Engineer: The target is Immunity protein 50 from Streptomyces, or possibly one domain of it. Its sequence is: MQWITLLNNPEGINAIYLQDPPDLHGVRIHEVSLQVEGPTLKLRFDLPAHPDHPPRKWLAQKYNTVQVELSFSGLKSISLSGFGTDISTDVSLTGEDGVNVKATSAGFHLQANATTAFVSKLSAYANEL

The starting design is an 88-residue minibinder: NKYKKLKKIFKEAKKVANEKGIEELEELLEQFKELADDDLSYSQIIYFFNEILSILKKSSEKFSEEQKKIYEKIKKLAGKFIFDDYDD

Co-folded model of the target and the binder:
Amino acid sequence: MQWITLLNNPEGINAIYLQDPPDLHGVRIHEVSLQVEGPTLKLRFDLPAHPDHPPRKWLAQKYNTVQVELSFSGLKSISLSGFGTDISTDVSLTGEDGVNVKATSAGFHLQANATTAFVSKLSAYANEL
Amino acid sequence: NKYKKLKKIFKEAKKVANEKGIEELEELLEQFKELADDDLSYSQIIYFFNEILSILKKSSEKFSEEQKKIYEKIKKLAGKFIFDDYDD
């Protein structure tokens, strides 16, 4: 089961990946934030595969790395410990009683349950291969 | 103005929502009104779009053709805001 099937709005990601989007293994976490609206957990990270159908503007800029911000709204519970400047982790989404997200690696632990999950931002940049 | 666009979307959503959906939209609208009208962030706009769509989805299978058109219009507007913007 693809993590994207648990999102309320998968269309943006499906538009840039003609095949299935990549699994979320060993992704680099750039941001974890909490907001009272919802309440909401935001998780921003790079996707581990290049887009195979990028928007024309990304192709023109030679962008090769997609960054996604996922939002988890109606946040019912959250456990977060550890944090730092260099977090690489698997990210797992499951669909029990809403949406559950888990990301655990050495020195980092995130687990949350929310009513919905959705893409709140898609962006790209050029990364040295 | 993004604040005005979202207010218009609340109005459009109420046209197609069932009775329970209207109640949920009104509760959500109260949360929206408590935000500073000049400090609505990009992510907050997407949050409200997602909440509106989640409410409408609960009854969307019973939508008429006209109601489906409004629902799809709202989905398209929300979809435009998720891309990091290069000349929208």

What is the site like?

Analyst: It spans several strands and the neighboring helices and loops. Every structure and outcome here is a prediction, with no measurement behind it.

Engineer: What is replacing the binder's glycine 79 with alanine likely to do to binding?

Analyst: Likely nothing. The replacement adds a methyl group in helix 4, but neither design docks convincingly, so there are no contacts to compare. The start remains the running best.

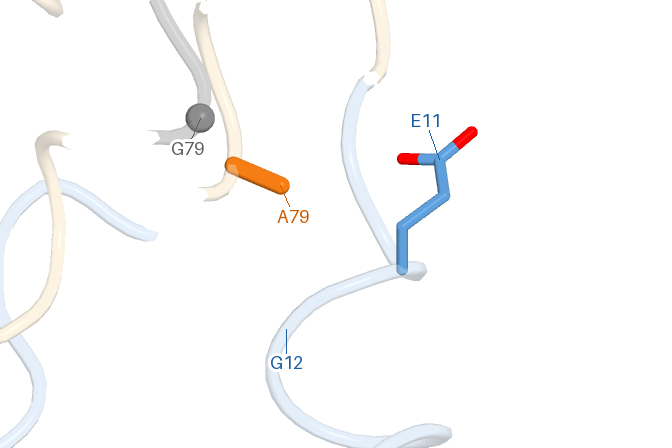
Glycine 79 to alanine, with the old residue gray, the new one orange, and target Glu11 and Gly12 blue. Dashes in these pictures mark polar contacts in a single prediction; the text follows the consensus of the predictions, so the two can differ.

Engineer: Would the tyrosine 86 to methionine variant bind less well than the running best?

Analyst: No, it is predicted to bind about as well. A flexible side chain replaces an aromatic one in the binder's tail loop, and the docking stays uncertain. It is not kept.

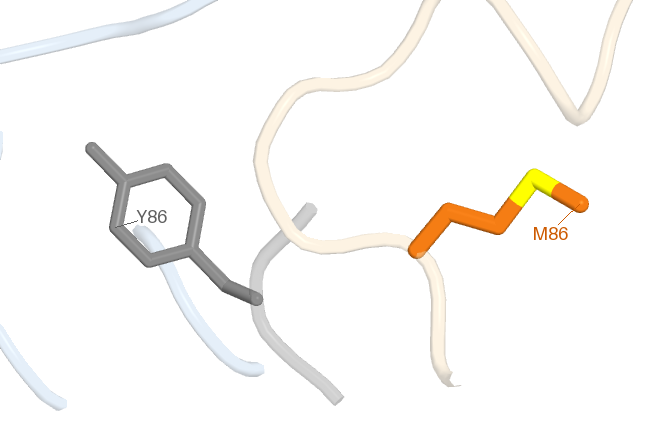
Tyrosine 86 to methionine, overlaid, with no target residue close enough to draw.

Engineer: Judge tyrosine 86 to phenylalanine: does binding drop?

Analyst: No, predicted binding holds steady. Removing only the hydroxyl also leaves the binder without a reliable placement, so tyrosine stays.

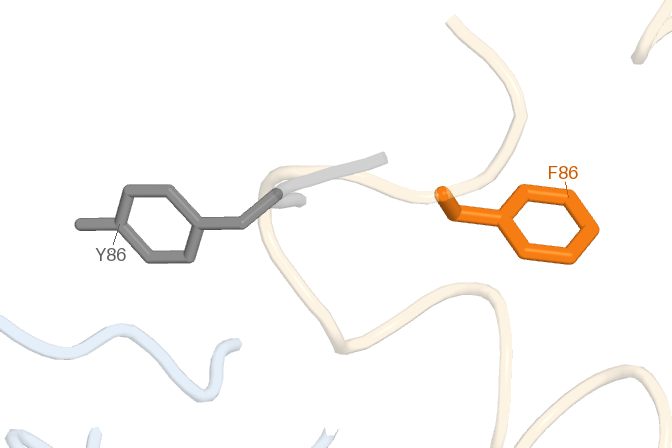
Tyrosine 86 to phenylalanine, overlaid, with no target residue in drawing range.

Engineer: How does isoleucine 82 to valine, with tyrosine 86 to aspartate, compare with the running best in affinity?

Analyst: It matches it closely in the predictions. Trimming a methyl from helix 4 and adding negative charge to the tail still gives no dependable complex. Neither is carried forward.

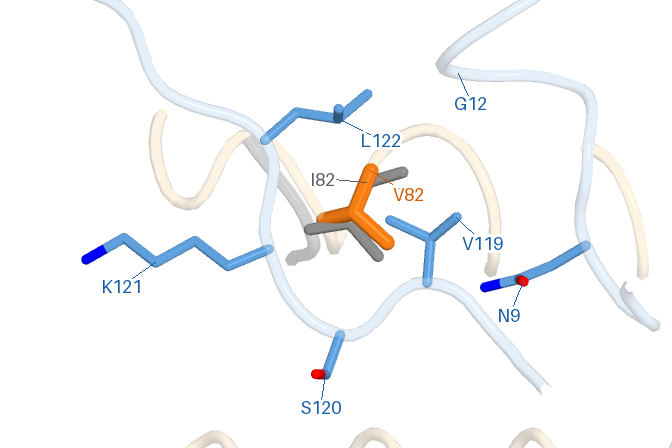
Isoleucine 82 to valine, with target Asn9, Gly12 and Val119 through Leu122.

Engineer: Serine 59 to tyrosine with isoleucine 82 to valine: good idea or bad idea for binding?

Analyst: Good idea: predicted affinity rises, and this becomes the running best. The binder now has a defined position. Its Val82 rests against target Val119 and Leu122 and forms a backbone-to-backbone hydrogen bond with Leu122, a sensible setting for a small hydrophobic residue. Its Tyr59, in helix 3, makes no lasting target contact. Valine brings no gain in the previous pairing and tyrosine is not tested alone, so neither gets sole credit.

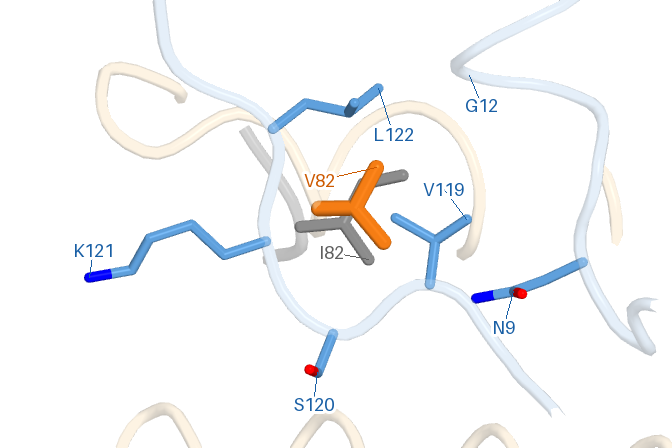
Isoleucine 82 to valine, beside target Asn9, Gly12, Val119 and Leu122.

Engineer: On that background, what is glycine 79 to alanine likely to do?

Analyst: Likely nothing to binding. The binder's Gly79 grazes target Glu11 and Gly12, while alanine sits against Glu11. That closer contact brings no evident benefit, so glycine stays.

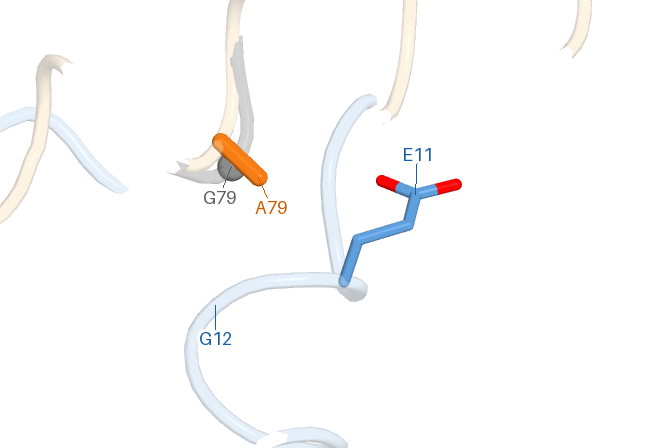
Glycine 79 to alanine, beside target Glu11 and Gly12.

Engineer: Would tyrosine 47 to methionine plus valine 82 to arginine bind less well?

Analyst: Yes, far less well by prediction, and both are dropped. In the running best, Tyr47 in helix 3 brushes target Ser73 and Phe118, while Val82 lies against target Val119 and Leu122. The variant no longer docks reliably. A long, charged arginine plausibly suits those nonpolar neighbors poorly, though the methionine may contribute.

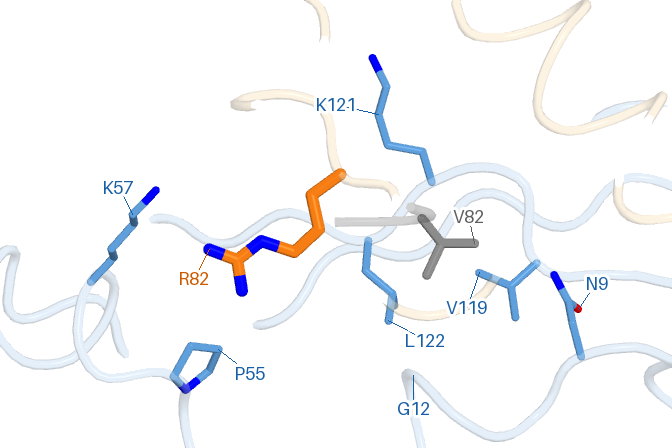
Valine 82 to arginine, laid onto the earlier pose, near target Gly12, Val119 and Leu122.

Engineer: Judge asparagine 50 to serine with phenylalanine 83 to serine: does binding drop?

Analyst: Yes, predicted binding drops, and the placement becomes uncertain. The binder's Asn50, in helix 3, hydrogen-bonds to target Asn8 and Thr116 and leans on Phe118. Its Phe83, in the tail loop, nestles among target Gly12, Ile16, Pro55, Trp58 and Leu122. Serine may be too short for the first role and too small and polar for the second, but the effects cannot be separated. Neither is kept.

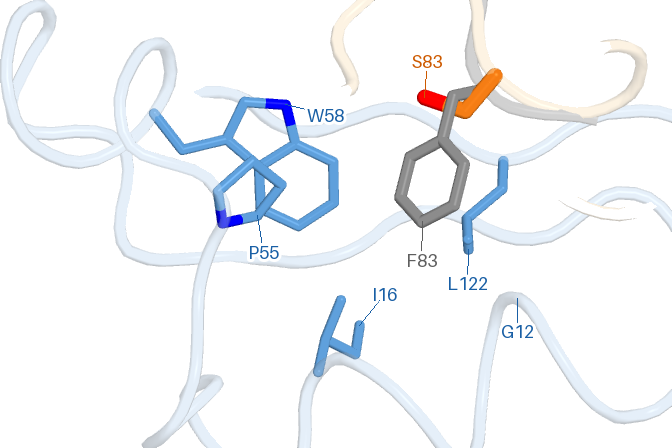
Phenylalanine 83 to serine, among target Gly12, Ile16, Pro55, Trp58 and Leu122.

Engineer: I would like to know how phenylalanine 83 to histidine compares with the running best.

Analyst: It falls far short in predicted affinity and is discarded. Histidine keeps a ring, yet the well-defined complex is lost. The target patch around Ile16, Trp58 and Leu122 is largely hydrophobic, so a polar ring probably pays a price for burial there.

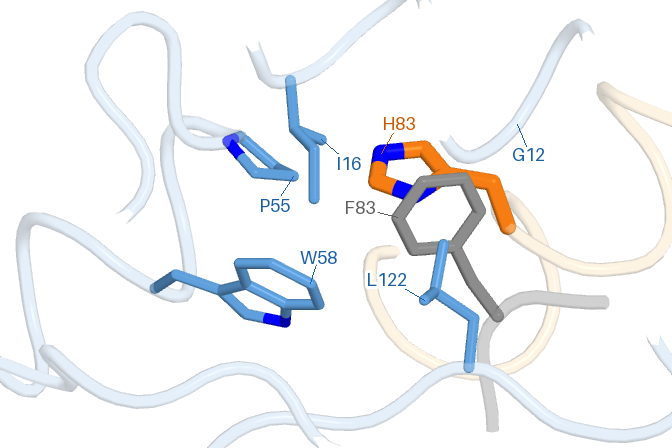
Phenylalanine 83 to histidine, among target Gly12, Ile16, Pro55, Trp58 and Leu122.

Engineer: Aspartate 85 to glutamine: good idea or bad idea?

Analyst: Bad idea; modelled binding drops, so aspartate stays. In the binder's tail, Asp85 has a backbone hydrogen bond with target Lys57, whereas glutamine holds no steady contact. Binder Lys75 also loses its packing against target Glu11. The negative charge may help hold the tail near the target's lysine.

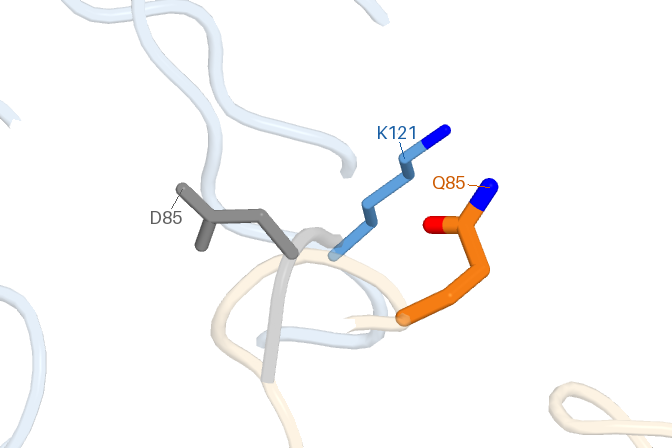
Aspartate 85 to glutamine, overlaid, with target Lys121.

Engineer: What are isoleucine 46 to valine and glutamate 51 to serine likely to do to binding?

Analyst: Likely diminish it, so neither is kept. Both sit in helix 3, where Ile46 presses against target Phe118 and Ser120 and Glu51 has no consistent target partner. The variant cannot be placed with confidence. Valine may pack less fully, or serine may weaken the helix; the pair does not tell us which.

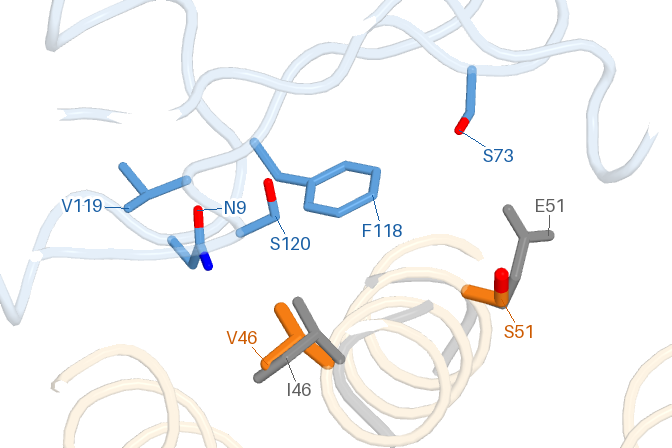
Isoleucine 46 to valine and glutamate 51 to serine, with target Asn9, Ser73 and Phe118 through Ser120.

Engineer: Would the phenylalanine 83 to isoleucine variant bind less well?

Analyst: No, it is predicted to bind better and becomes the running best. Isoleucine keeps the contacts with target Gly12, Ile16, Trp58 and Leu122, giving up Pro55. Binder Tyr42 gains a hydrogen bond to the backbone of target Ser120, which binder Val82 now touches too. Binder Asn50 gains a backbone hydrogen bond with target Asn8 and loses its bond to Thr116. Alongside serine and histidine, this suggests position 83 needs hydrophobic bulk but no ring.

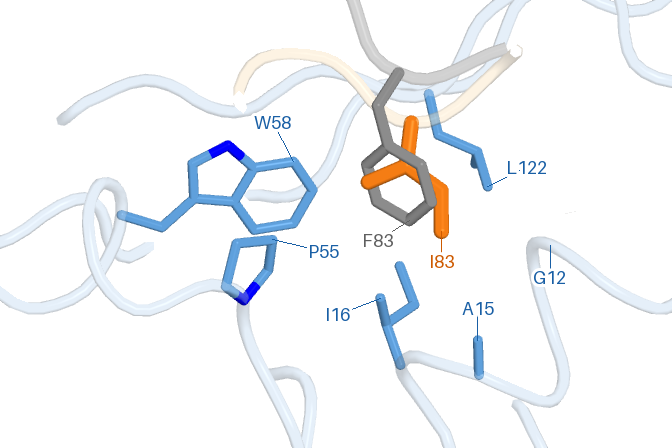
Phenylalanine 83 to isoleucine, among target Gly12, Ala15, Ile16, Pro55, Trp58 and Leu122.

Engineer: Judge leucine 53 to histidine with aspartate 85 to glutamate: does binding drop?

Analyst: Yes, it is predicted to drop sharply, and both are rejected. Leu53, in the binder's helix 3, only skims target Asn8 and Asn9; histidine lies against Asn8 and hydrogen-bonds to its backbone. Binder residue 85 shifts from target Lys57 to Pro55. Target Lys121 gains packing from binder Tyr42 and a salt bridge with binder Asp84, but the hydrogen bonds just acquired by Tyr42 and Asn50 disappear. The new contacts may come at the cost of a better overall fit.

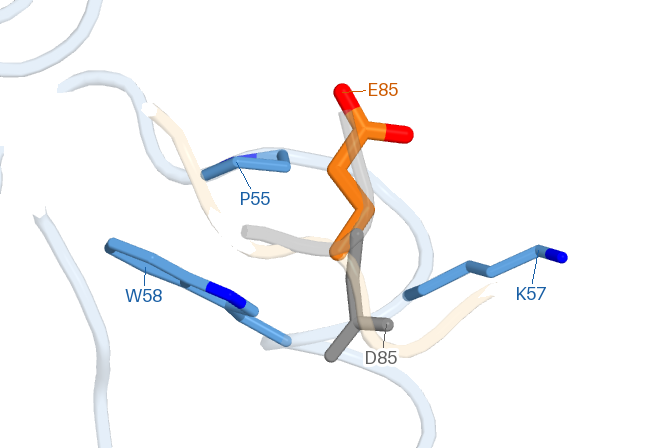
Aspartate 85 to glutamate, near target Pro55, Lys57 and Trp58.

Engineer: How does glycine 79 to alanine compare with the present running best?

Analyst: It falls short in predicted affinity, so glycine remains. Alanine again rests on target Glu11, where glycine lightly touches Glu11 and Gly12. These contacts do not explain why a previously neutral replacement hurts with Ile83 in the binder.

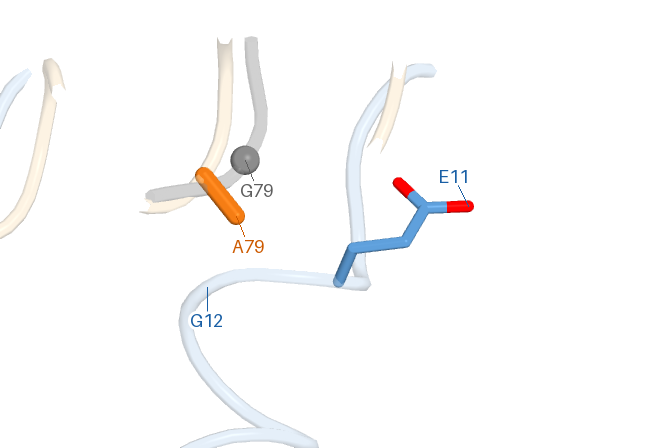
Glycine 79 to alanine, next to target Glu11 and Gly12.

Engineer: Alanine 78 to isoleucine: good idea or bad idea?

Analyst: Good idea: computed affinity rises, making this the running best. In helix 4, alanine has no stable target contact, and isoleucine only just reaches target Asn9. Elsewhere, binder Asn50 regains its hydrogen bond to target Thr116 while losing the backbone bond with Asn8. Binder Leu53 settles against target Asn9, and binder Asp85 against target Trp58. The benefit may be indirect, with the larger side chain adjusting how the helices sit.

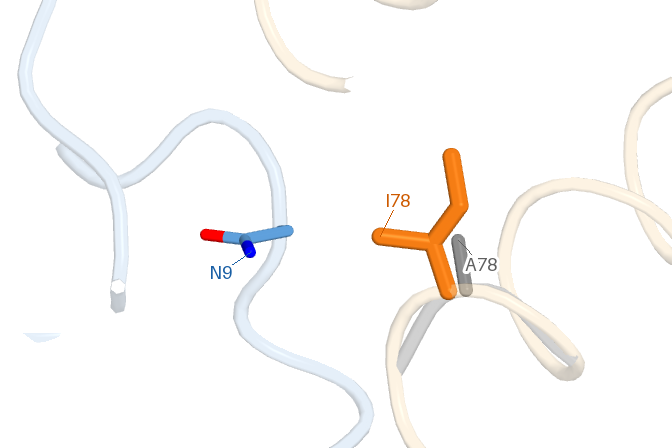
Alanine 78 to isoleucine, near target Asn9.

Engineer: What are leucine 53 to arginine and isoleucine 78 to threonine likely to do to binding?

Analyst: Likely diminish it greatly, so neither is kept. Arginine retains the contact with target Asn9 and adds a hydrogen bond to Asn8's backbone and a salt bridge with Glu11, while threonine loses touch with Asn9. Binder Val82 gains packing against target Leu122. However, binder Tyr42, Lys75 and Asp85 lose their respective contacts with target Ser120, Glu11 and Trp58. The added polar bonds apparently cannot offset the losses, and either replacement could be responsible.

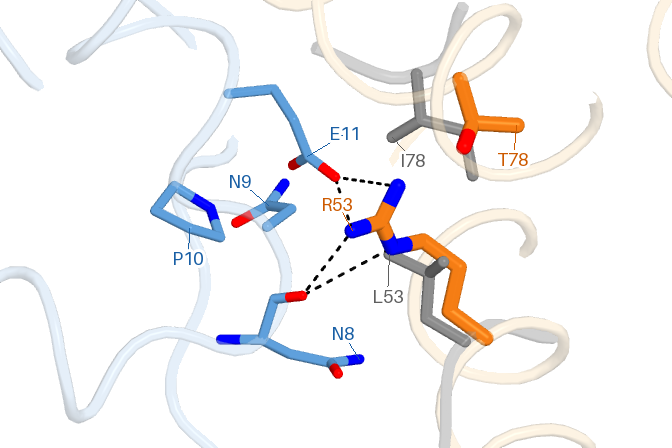
Leucine 53 to arginine and isoleucine 78 to threonine, with target Asn8 through Glu11.

Engineer: Which design is best overall?

Analyst: The one combining serine 59 to tyrosine, alanine 78 to isoleucine, isoleucine 82 to valine and phenylalanine 83 to isoleucine. It is predicted to bind far better than the start, with a confidently modelled interface. Its sequence is: NKYKKLKKIFKEAKKVANEKGIEELEELLEQFKELADDDLSYSQIIYFFNEILSILKKYSEKFSEEQKKIYEKIKKLIGKFVIDDYDD

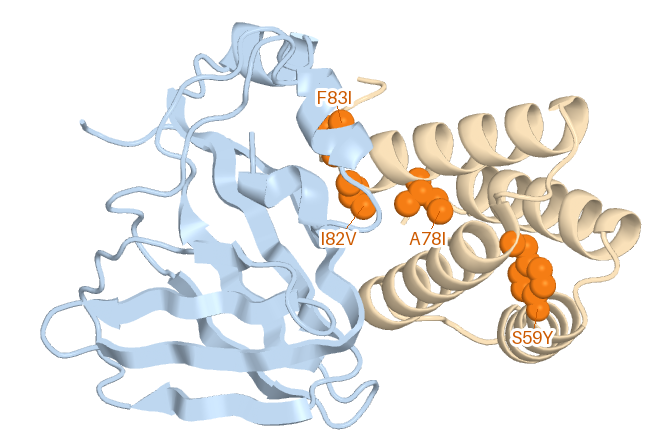
The final complex, with the target pale blue, the binder pale orange, and side chains that differ from the start as orange spheres.

Engineer: What does this target want from a binder?

Analyst: The predictions favor hydrophobic side chains at binder positions 82 and 83: valine against target Val119 and Ser120, its backbone bonded to Leu122, and isoleucine among target Gly12, Ile16, Trp58 and Leu122. An acidic tail extends that interface, with Asp84 also bonding to target Leu122's backbone and Asp85 forming a salt bridge with target Lys57.

Along helix 3, they favor nonpolar Ile46 against target Phe118 and Leu53 against target Asn9. Polar side chains supply hydrogen bonds: Tyr42 to target Ser120, Ser43 to target Lys42, Asn50 to target Asn8 and Thr116, and Ser54 to target Asn8. In helix 4, they prefer isoleucine at 78 and glycine at 79.

They disfavor polar residues at binder position 83 and glutamine at 85. From paired replacements only, they also caution against arginine at 82, shorter side chains at 46 and 50, and histidine or arginine at 53, even where those add hydrogen bonds.